This site poses a problem of mixed chemistry. Aromatic and aliphatic side chains lie close to arginines and serines, so a binder has to cover greasy surface without burying polar groups that have no partner. The target is a MarR family winged helix-turn-helix transcriptional regulator from Nocardia. All structures and binding effects here come from computation rather than measurement.

Target sequence: MAEPCAAQVEALEELTRALVGIAWSGAHAAPPGVTFPQMRLLLVLQSLGRVPSSRLAAALGVNASSVTRLADKLEARGYLARGADPSNRSVVTVVVTESGERVVDQILQRRRAAFLAVLNRLPDTDRESTVAAARALAGAVSAASNTTVSAKSFEWEGSSS

Starting minibinder, 85 residues: GEDEDEDEEEDEDERRGYRLFVDLASIAVEPAEEQGPSAVSVDALLFFLRQIRYMLNQDFLDDEERAQLRSLRARVEALLAAAAQ

Modelled complex:
């Protein structure tokens, strides 16, 4: 099997920058006063559903006190609610409220429209092969994540749901 | 007092979020500068300005961090101006 070359790696790096740019689409739908860390929390929490706050902290790559403070602000705005785990009442769970879901849905709908627009700009003959390549890359990335690659710095976990 | 300690912890949370934001926004901005403003959406650029302006109004940033944000703001504004053409 031939080894990857520098040009192939450079192409993936270029693709990554383009995809990060598209993934930002829809962020402006977040209401005024919602900061980037708050928006990121909502997106991630929506993709996880109701979870213990410790699991949310792990997914965000931040400590528990940071999650508590961000969640306080989002709860005060009505976007997040807290509850207790039925099987262990000392465990605090968090979930996105109906109001928070509307914010996330507006962001994700615009992001999906941006990706659709990109696909429509591709020549028809390239669309299926591009989608197949994207699936292969996503699969390879998933397999590599078992090696504890530093994905926390650039994760958009809420963006894929 | 205790209120000031909680404010400083809040500031550190915002600072950590700021660093991630700058990294991810810069990743989007760089290709748009090289390839043209259509490489990043107007919605994203408007959100970047909103976040940058919010952070520049905070008291806890040092001079280097402020310069970094002002530089990023100028780049985003240039891209928005180019997209309007």
């Amino acid at each position: 099997m031939a080894e990857p070359c520098a040009a192939q790696v450079e192409a993936l790096e270029e693709l990554t920058r383009a995809l990060v740019g598209i993934a930002w689409s829809g962020a402006h739908a977040a209401p005024p006063g919602v900061t980037f860390p708050q928006m990121r929390l909502l997106l991630v929490l929506q993709s996880l559903g109701r979870v213990p706050s410790s699991r949310l902290a792990a997914a965000l790559g931040v400590n528990a006190s940071s999650v508590t403070r961000l969640a306080d602000k989002l709860e005060a705005r009505g976007y997040l609610a807290r509850g207790a785990d039925p099987s262990n009442r000392s465990v605090v769970t968090v979930v996105v409220t109906e109001s928070g879901e509307r914010v996330v849905d507006q962001i994700l709908q615009r992001r999906r429209a941006a990706f659709l627009a990109v696909l429509n700009r591709l020549p028809d003959t390239d669309r299926e092969s591009t989608v197949a390549a994207a699936r292969a890359l996503a699969g390879a990335v998933s397999a590599a994540s078992n090696t504890t690659v530093s994905a926390k710095s650039f994760e958009w976990e809420g963006s894929s749901s | 007092g205790e209120d000031e300690d909680e404010d400083e912890e809040e500031d550190e949370d915002e600072r950590r979020g700021y660093r991630l934001f700058v990294d991810l926004a810069s990743i989007a901005v760089e290709p748009a500068e090289e390839q043209g403003p259509s490489a990043v959406s107007v919605d994203a650029l408007l959100f970047f300005l909103r976040q940058i302006r919010y952070m520049l109004n905070q008291d806890f940033l040092d001079d280097e961090e402020r310069a970094q944000l002002r530089s990023l703001r100028a780049r985003v504004e240039a891209l928005l101006a180019a997209a309007a053409q």

The binder meets the target through helices 1 and 2. Every substitution is in the binder, and each trial is compared with the working design, the best so far.

## Trial 1

If the binder is given R16D, L20M and D43F, it is expected to bind the target worse. In the working design, helix 1 residue R16 hydrogen-bonds to target S66 and L20 lies against target F36 and R40, while D43 in helix 2 forms a salt bridge with target R110. The variant has no reliable modelled pose, so its contacts are unknown and no single substitution can be blamed. The starting design stays.

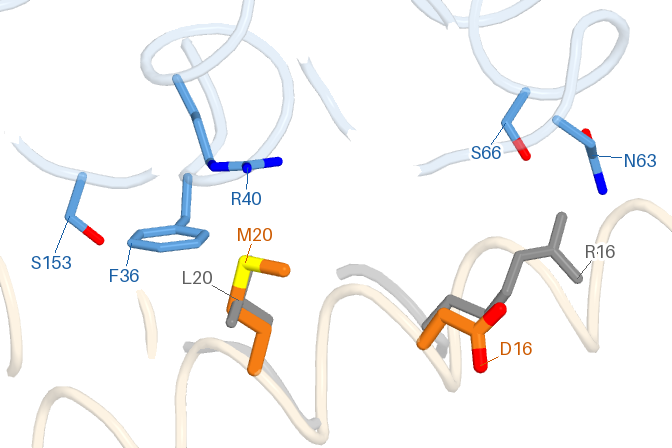
L20M and R16D near target F36, R40 and S66, with old side chains in gray, new ones in orange and target residues in blue. Only one of the repeated predictions is pictured each time, with dashes for its possible hydrogen bonds; the discussion ignores those that don't recur across predictions.

## Trial 2

After G17N, V40N and Q51N, the binder is predicted to bind more tightly. In helix 1, G17 only grazes the target, whereas N17 rests on target P37. In helix 2, N40 brushes target S25 and A114, where V40 has no lasting contact. The shorter N51 still covers target T35 and F36 and bonds to the F36 backbone, but gives up the bond to target V34. Binder F21 and L24 also lose interactions with target W24. Added coverage may outweigh these losses, though no substitution is isolated. All three are carried forward.

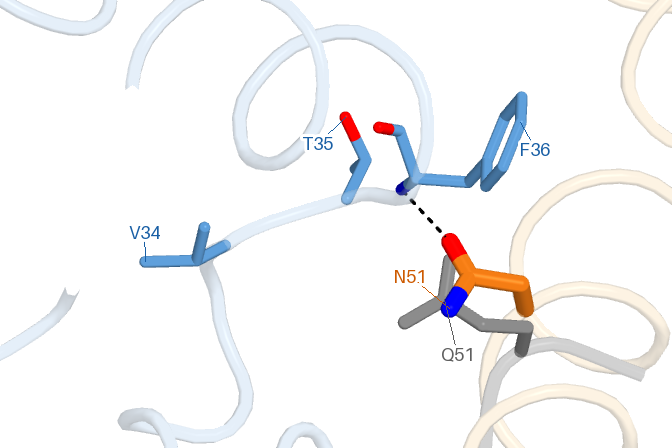
Q51N beside target V34, T35 and F36.

## Trial 3

The E10D, F47N variant is predicted to be a much weaker binder than the working design. Binder E10 in helix 1 pairs with target R69, and F47 in helix 2 nestles among target W24, A27, H28, F36 and M39. No dependable pose emerges for the variant. Putting a small amide into that largely hydrophobic pocket is the plausible cause, although the shortened acid could contribute. Neither is kept.

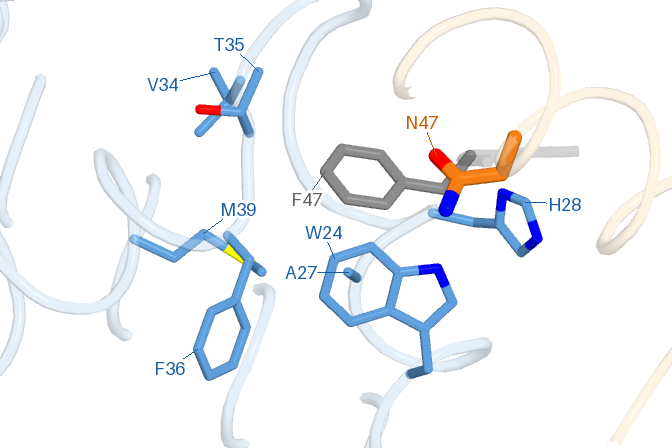
F47N among target W24, A27, H28, F36 and M39.

## Trial 4

From what the model predicts, P31G likely enhances binding greatly. P31 in helix 1 packs against target R17, which G31 hardly reaches. The gains appear elsewhere: binder E34 now lies along R17 and forms a salt bridge with it, and binder E9 hydrogen-bonds to target N63. Proline restricts the backbone and lacks an amide hydrogen, so removing it may let this stretch settle into a better position. G31 joins the working design.

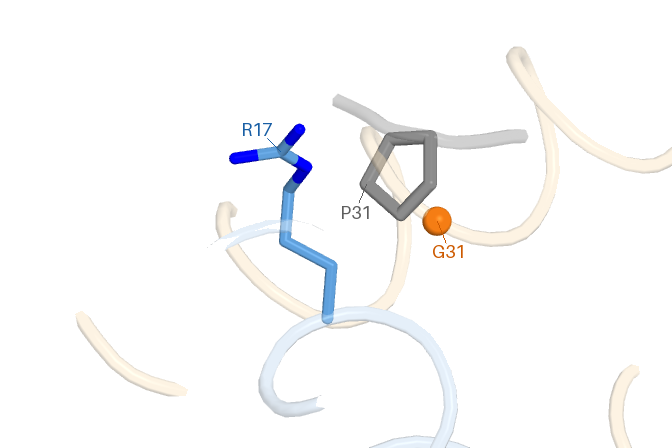
P31G next to target R17.

## Trial 5

With F21Y, D43N and A44I, modelled engagement with the target fades sharply. Beforehand, binder F21 touches target F36, D43 meets target S25 and R110, and A44 sits against target W24. The variant cannot be placed with confidence. An added hydroxyl, a lost charge and a bulkier residue against the tryptophan are all possible costs. The working design is unchanged.

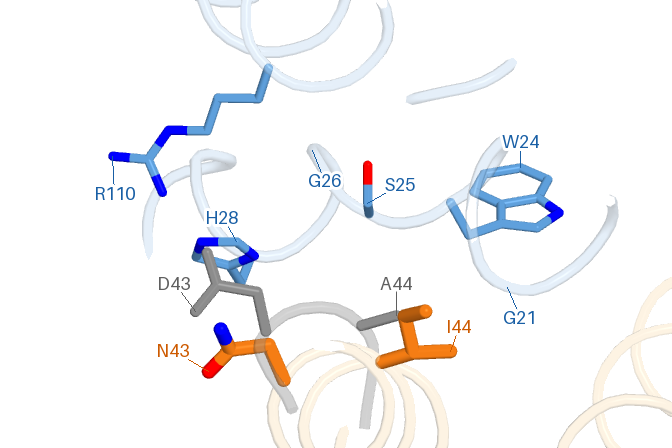
D43N and A44I near target W24, S25 and R110.

## Trial 6

As long as D13Y and L46Q are included, the binder is expected to fall far short of the working design. D13 in helix 1 touches target S66 and pairs with target R69. Y13 instead reaches target P37, L60, V62 and L70, and bonds to the P37 backbone. In helix 2, Q46 loses the contact that L46 makes with target H28. The tyrosine's new contacts do not rescue the pair; the ring may disturb the fit, or the leucine may be missed. Both are dropped.

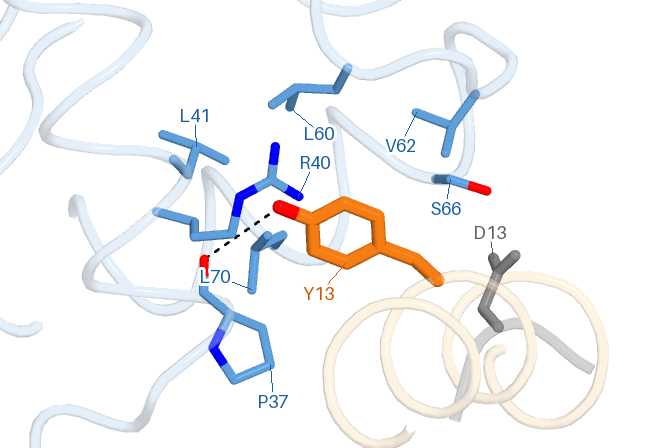
D13Y with target P37, L60, V62, S66 and L70.

## Trial 7

Given I27L and D43G, the binder is predicted to bind the target better. L27 in helix 1 covers target R17 and V20, just as I27 does. G43 gives up the contact with target S25 and the salt bridge to R110, but its backbone hydrogen-bonds to target H28. Binder N40 gains target I22, while E9 loses target N63. Removing a side chain may let helix 2 approach more closely, though leucine's greater helix preference could also help. Both enter the working design.

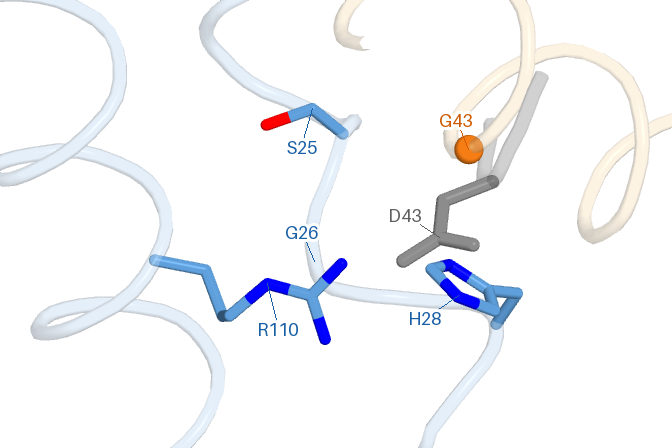
D43G near target S25, H28 and R110.

## Trial 8

After R16K, N17D and E34A, the binder is expected to bind about as before. Binder R16 skims target G61 and V62, and K16 has no steady partner. D17 stays on target P37 and adds a hydrogen bond to S66 and a salt bridge to R69, while A34 lets go of target R17. Gains and losses may cancel, or these exposed charge pairs may be worth little. None is adopted.

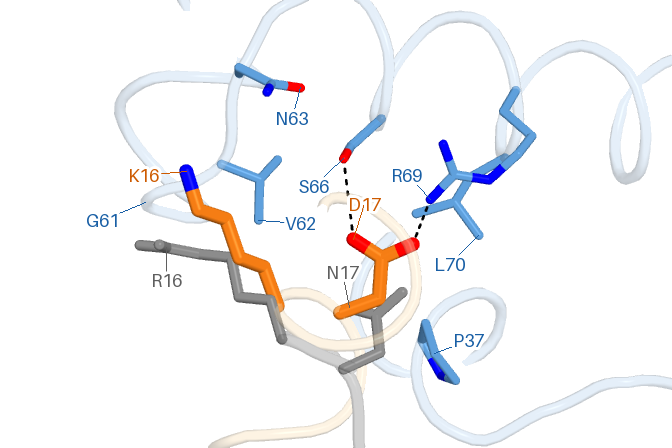
N17D and R16K near target P37, G61, V62, S66 and R69.

## Trial 9

The E34R variant is modelled as neither stronger nor weaker toward the target. At this helix 1 position, glutamate pairs with target R17. Arginine still lies against R17, despite the like charge, and forms a salt bridge with target E10 instead. The neighborhood apparently accommodates either sign, which suggests that the E34 salt bridge alone does not explain trial 4. E34 stays.

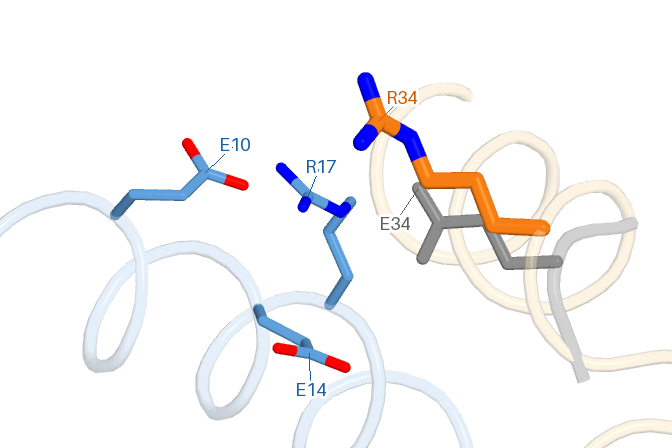
E34R among target E10, E14 and R17.

## Trial 10

The model predicts that A44V greatly diminishes binding. Both side chains sit against target G21 and W24, but with valine, binder N40 loses target I22 and G43 loses its bond to target H28. The branched side chain probably holds helix 2 away from a surface that has room for only a methyl group. That would also fit the result with A44I in trial 5. Alanine is retained.

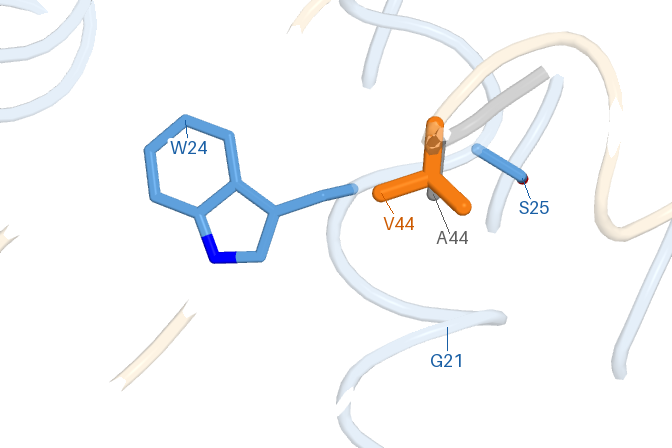
A44V against target G21 and W24.

## Trial 11

With R16K, N17D and F21L, computed engagement with the target remains steady. This time binder K16 bonds to the backbone of target G61, and D17 keeps only its contact with target P37, so the polar contacts seen in trial 8 look changeable. L21 covers target F36 as F21 does. Binder D13 loses its links to target S65 and R69 without evident net cost. The working design stands.

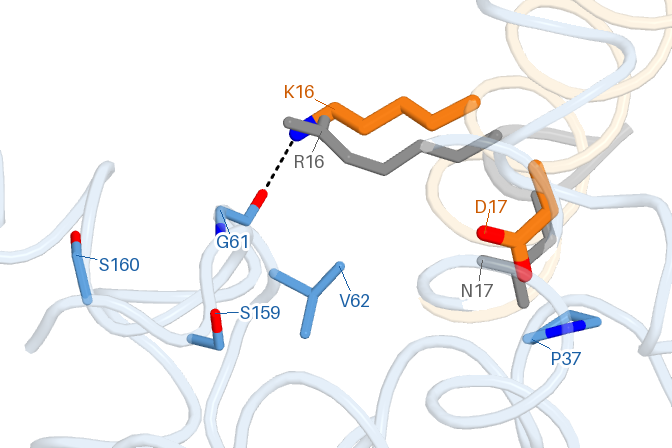
N17D and R16K beside target P37, G61 and V62.

## Trial 12

With E10L included, the binder is predicted to track the working design closely. Binder E10 lies against target R69, whereas L10 only brushes it and S65. Binder E14 takes up a salt bridge with R69 as D13 releases it. This acidic stretch seems to offer interchangeable partners for the arginine. E10 is kept.

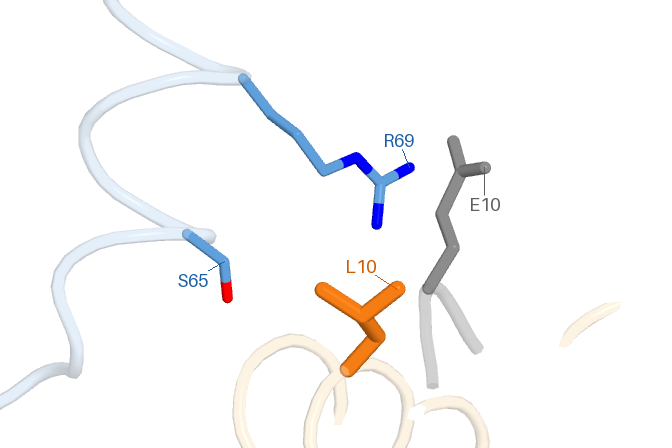
E10L near target S65 and R69.

## Trial 13

If the binder is given F48V, it is expected to bind the target worse. Both residues touch target W24 from helix 2, but valine offers less surface than an aromatic ring. Binder F21 gains contact with W24, while L24 loses target V20. The smaller residue probably leaves the hydrophobic center less well filled. F48 remains.

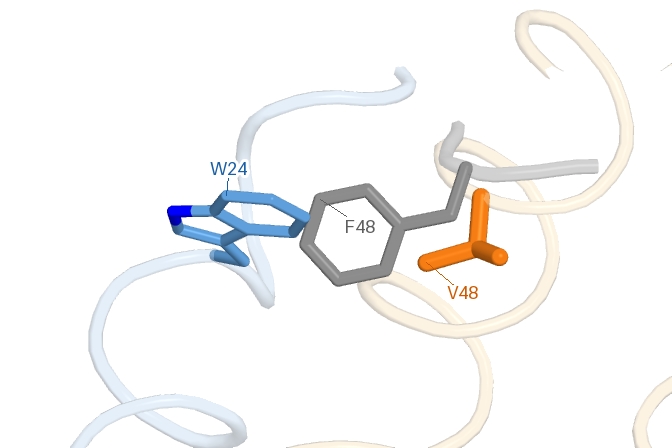
F48V against target W24.

## Trial 14

After E6D, D13N and L27M, the binder is predicted to bind much as before. Binder D6 loses the faint contact that E6 has with target R69. N13 stays against target S66, but trades the links to S65 and R69 for a hydrogen bond to target N63. M27 covers target R17 and V20 as leucine does. Similar size and polarity appear sufficient here, and none of the three is carried forward.

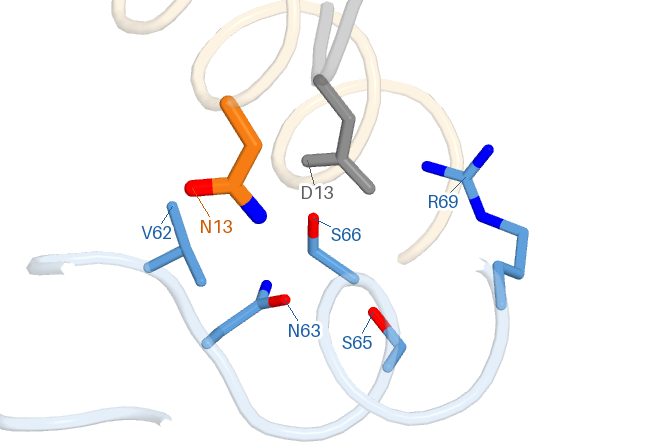
D13N among target N63, S65, S66 and R69.

## Trial 15

The variant with E14D and F21L is computed to be neither the stronger nor the weaker binder. Binder E14 scarcely reaches target K73, and D14 has no stable contact. L21 again preserves the packing on target F36, and binder F48 gains target V20. Binder R50 loses its bond to the target A30 backbone with no clear net penalty. As in trial 11, position 21 seems not to need a ring. The working design is unchanged.

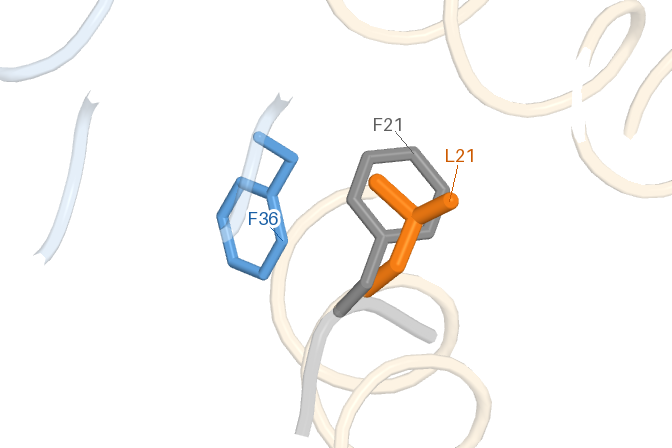
F21L beside target F36.

## What the predictions favor

The best design is the one from trial 7, carrying G17N, I27L, P31G, V40N, D43G and Q51N. Its modelled interface is confident, and it is predicted to bind far better than the start.

Final sequence: GEDEDEDEEEDEDERRNYRLFVDLASLAVEGAEEQGPSANSVGALLFFLRNIRYMLNQDFLDDEERAQLRSLRARVEALLAAAAQ

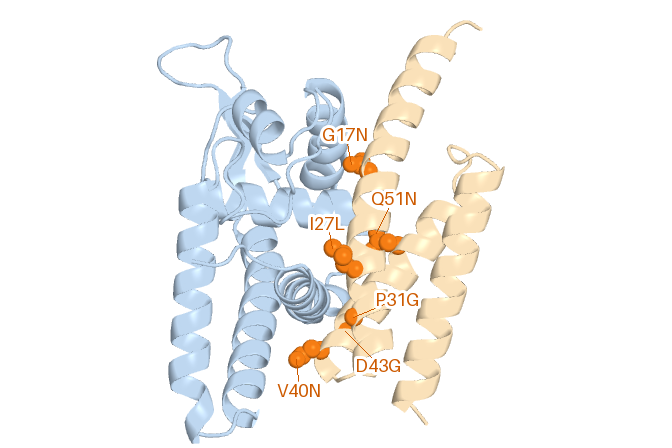
The final complex, with the target in pale blue, the binder in pale orange and side chains that differ from the start as orange spheres.

The predictions favor a hydrophobic center built around target V20, W24 and F36. Binder F47 fills the pocket there and F48 covers W24, supported by L20, L24, L27 and, against target H28, L46. Position 21 appears to accept phenylalanine or leucine, and position 27 leucine or methionine.

Where helix 2 passes target G21, W24 and H28, small residues are favored: alanine at binder position 44 and, with less direct evidence, glycine at 43. At position 31, glycine is strongly preferred to proline. Binder N17, N40 and N51 line the edges, meeting target P37, I22 and the F36 backbone respectively, though their benefit is seen only together.

The charged rim facing target R17 and R69 is more forgiving, and rearranging its salt bridges brings no predicted gain. The clearest things to avoid are branched bulk at binder position 44, a small replacement for F48 and proline at 31. Polar replacements for F47 or L46 and a large ring at 13 are also suspect, although each is tested only in combination.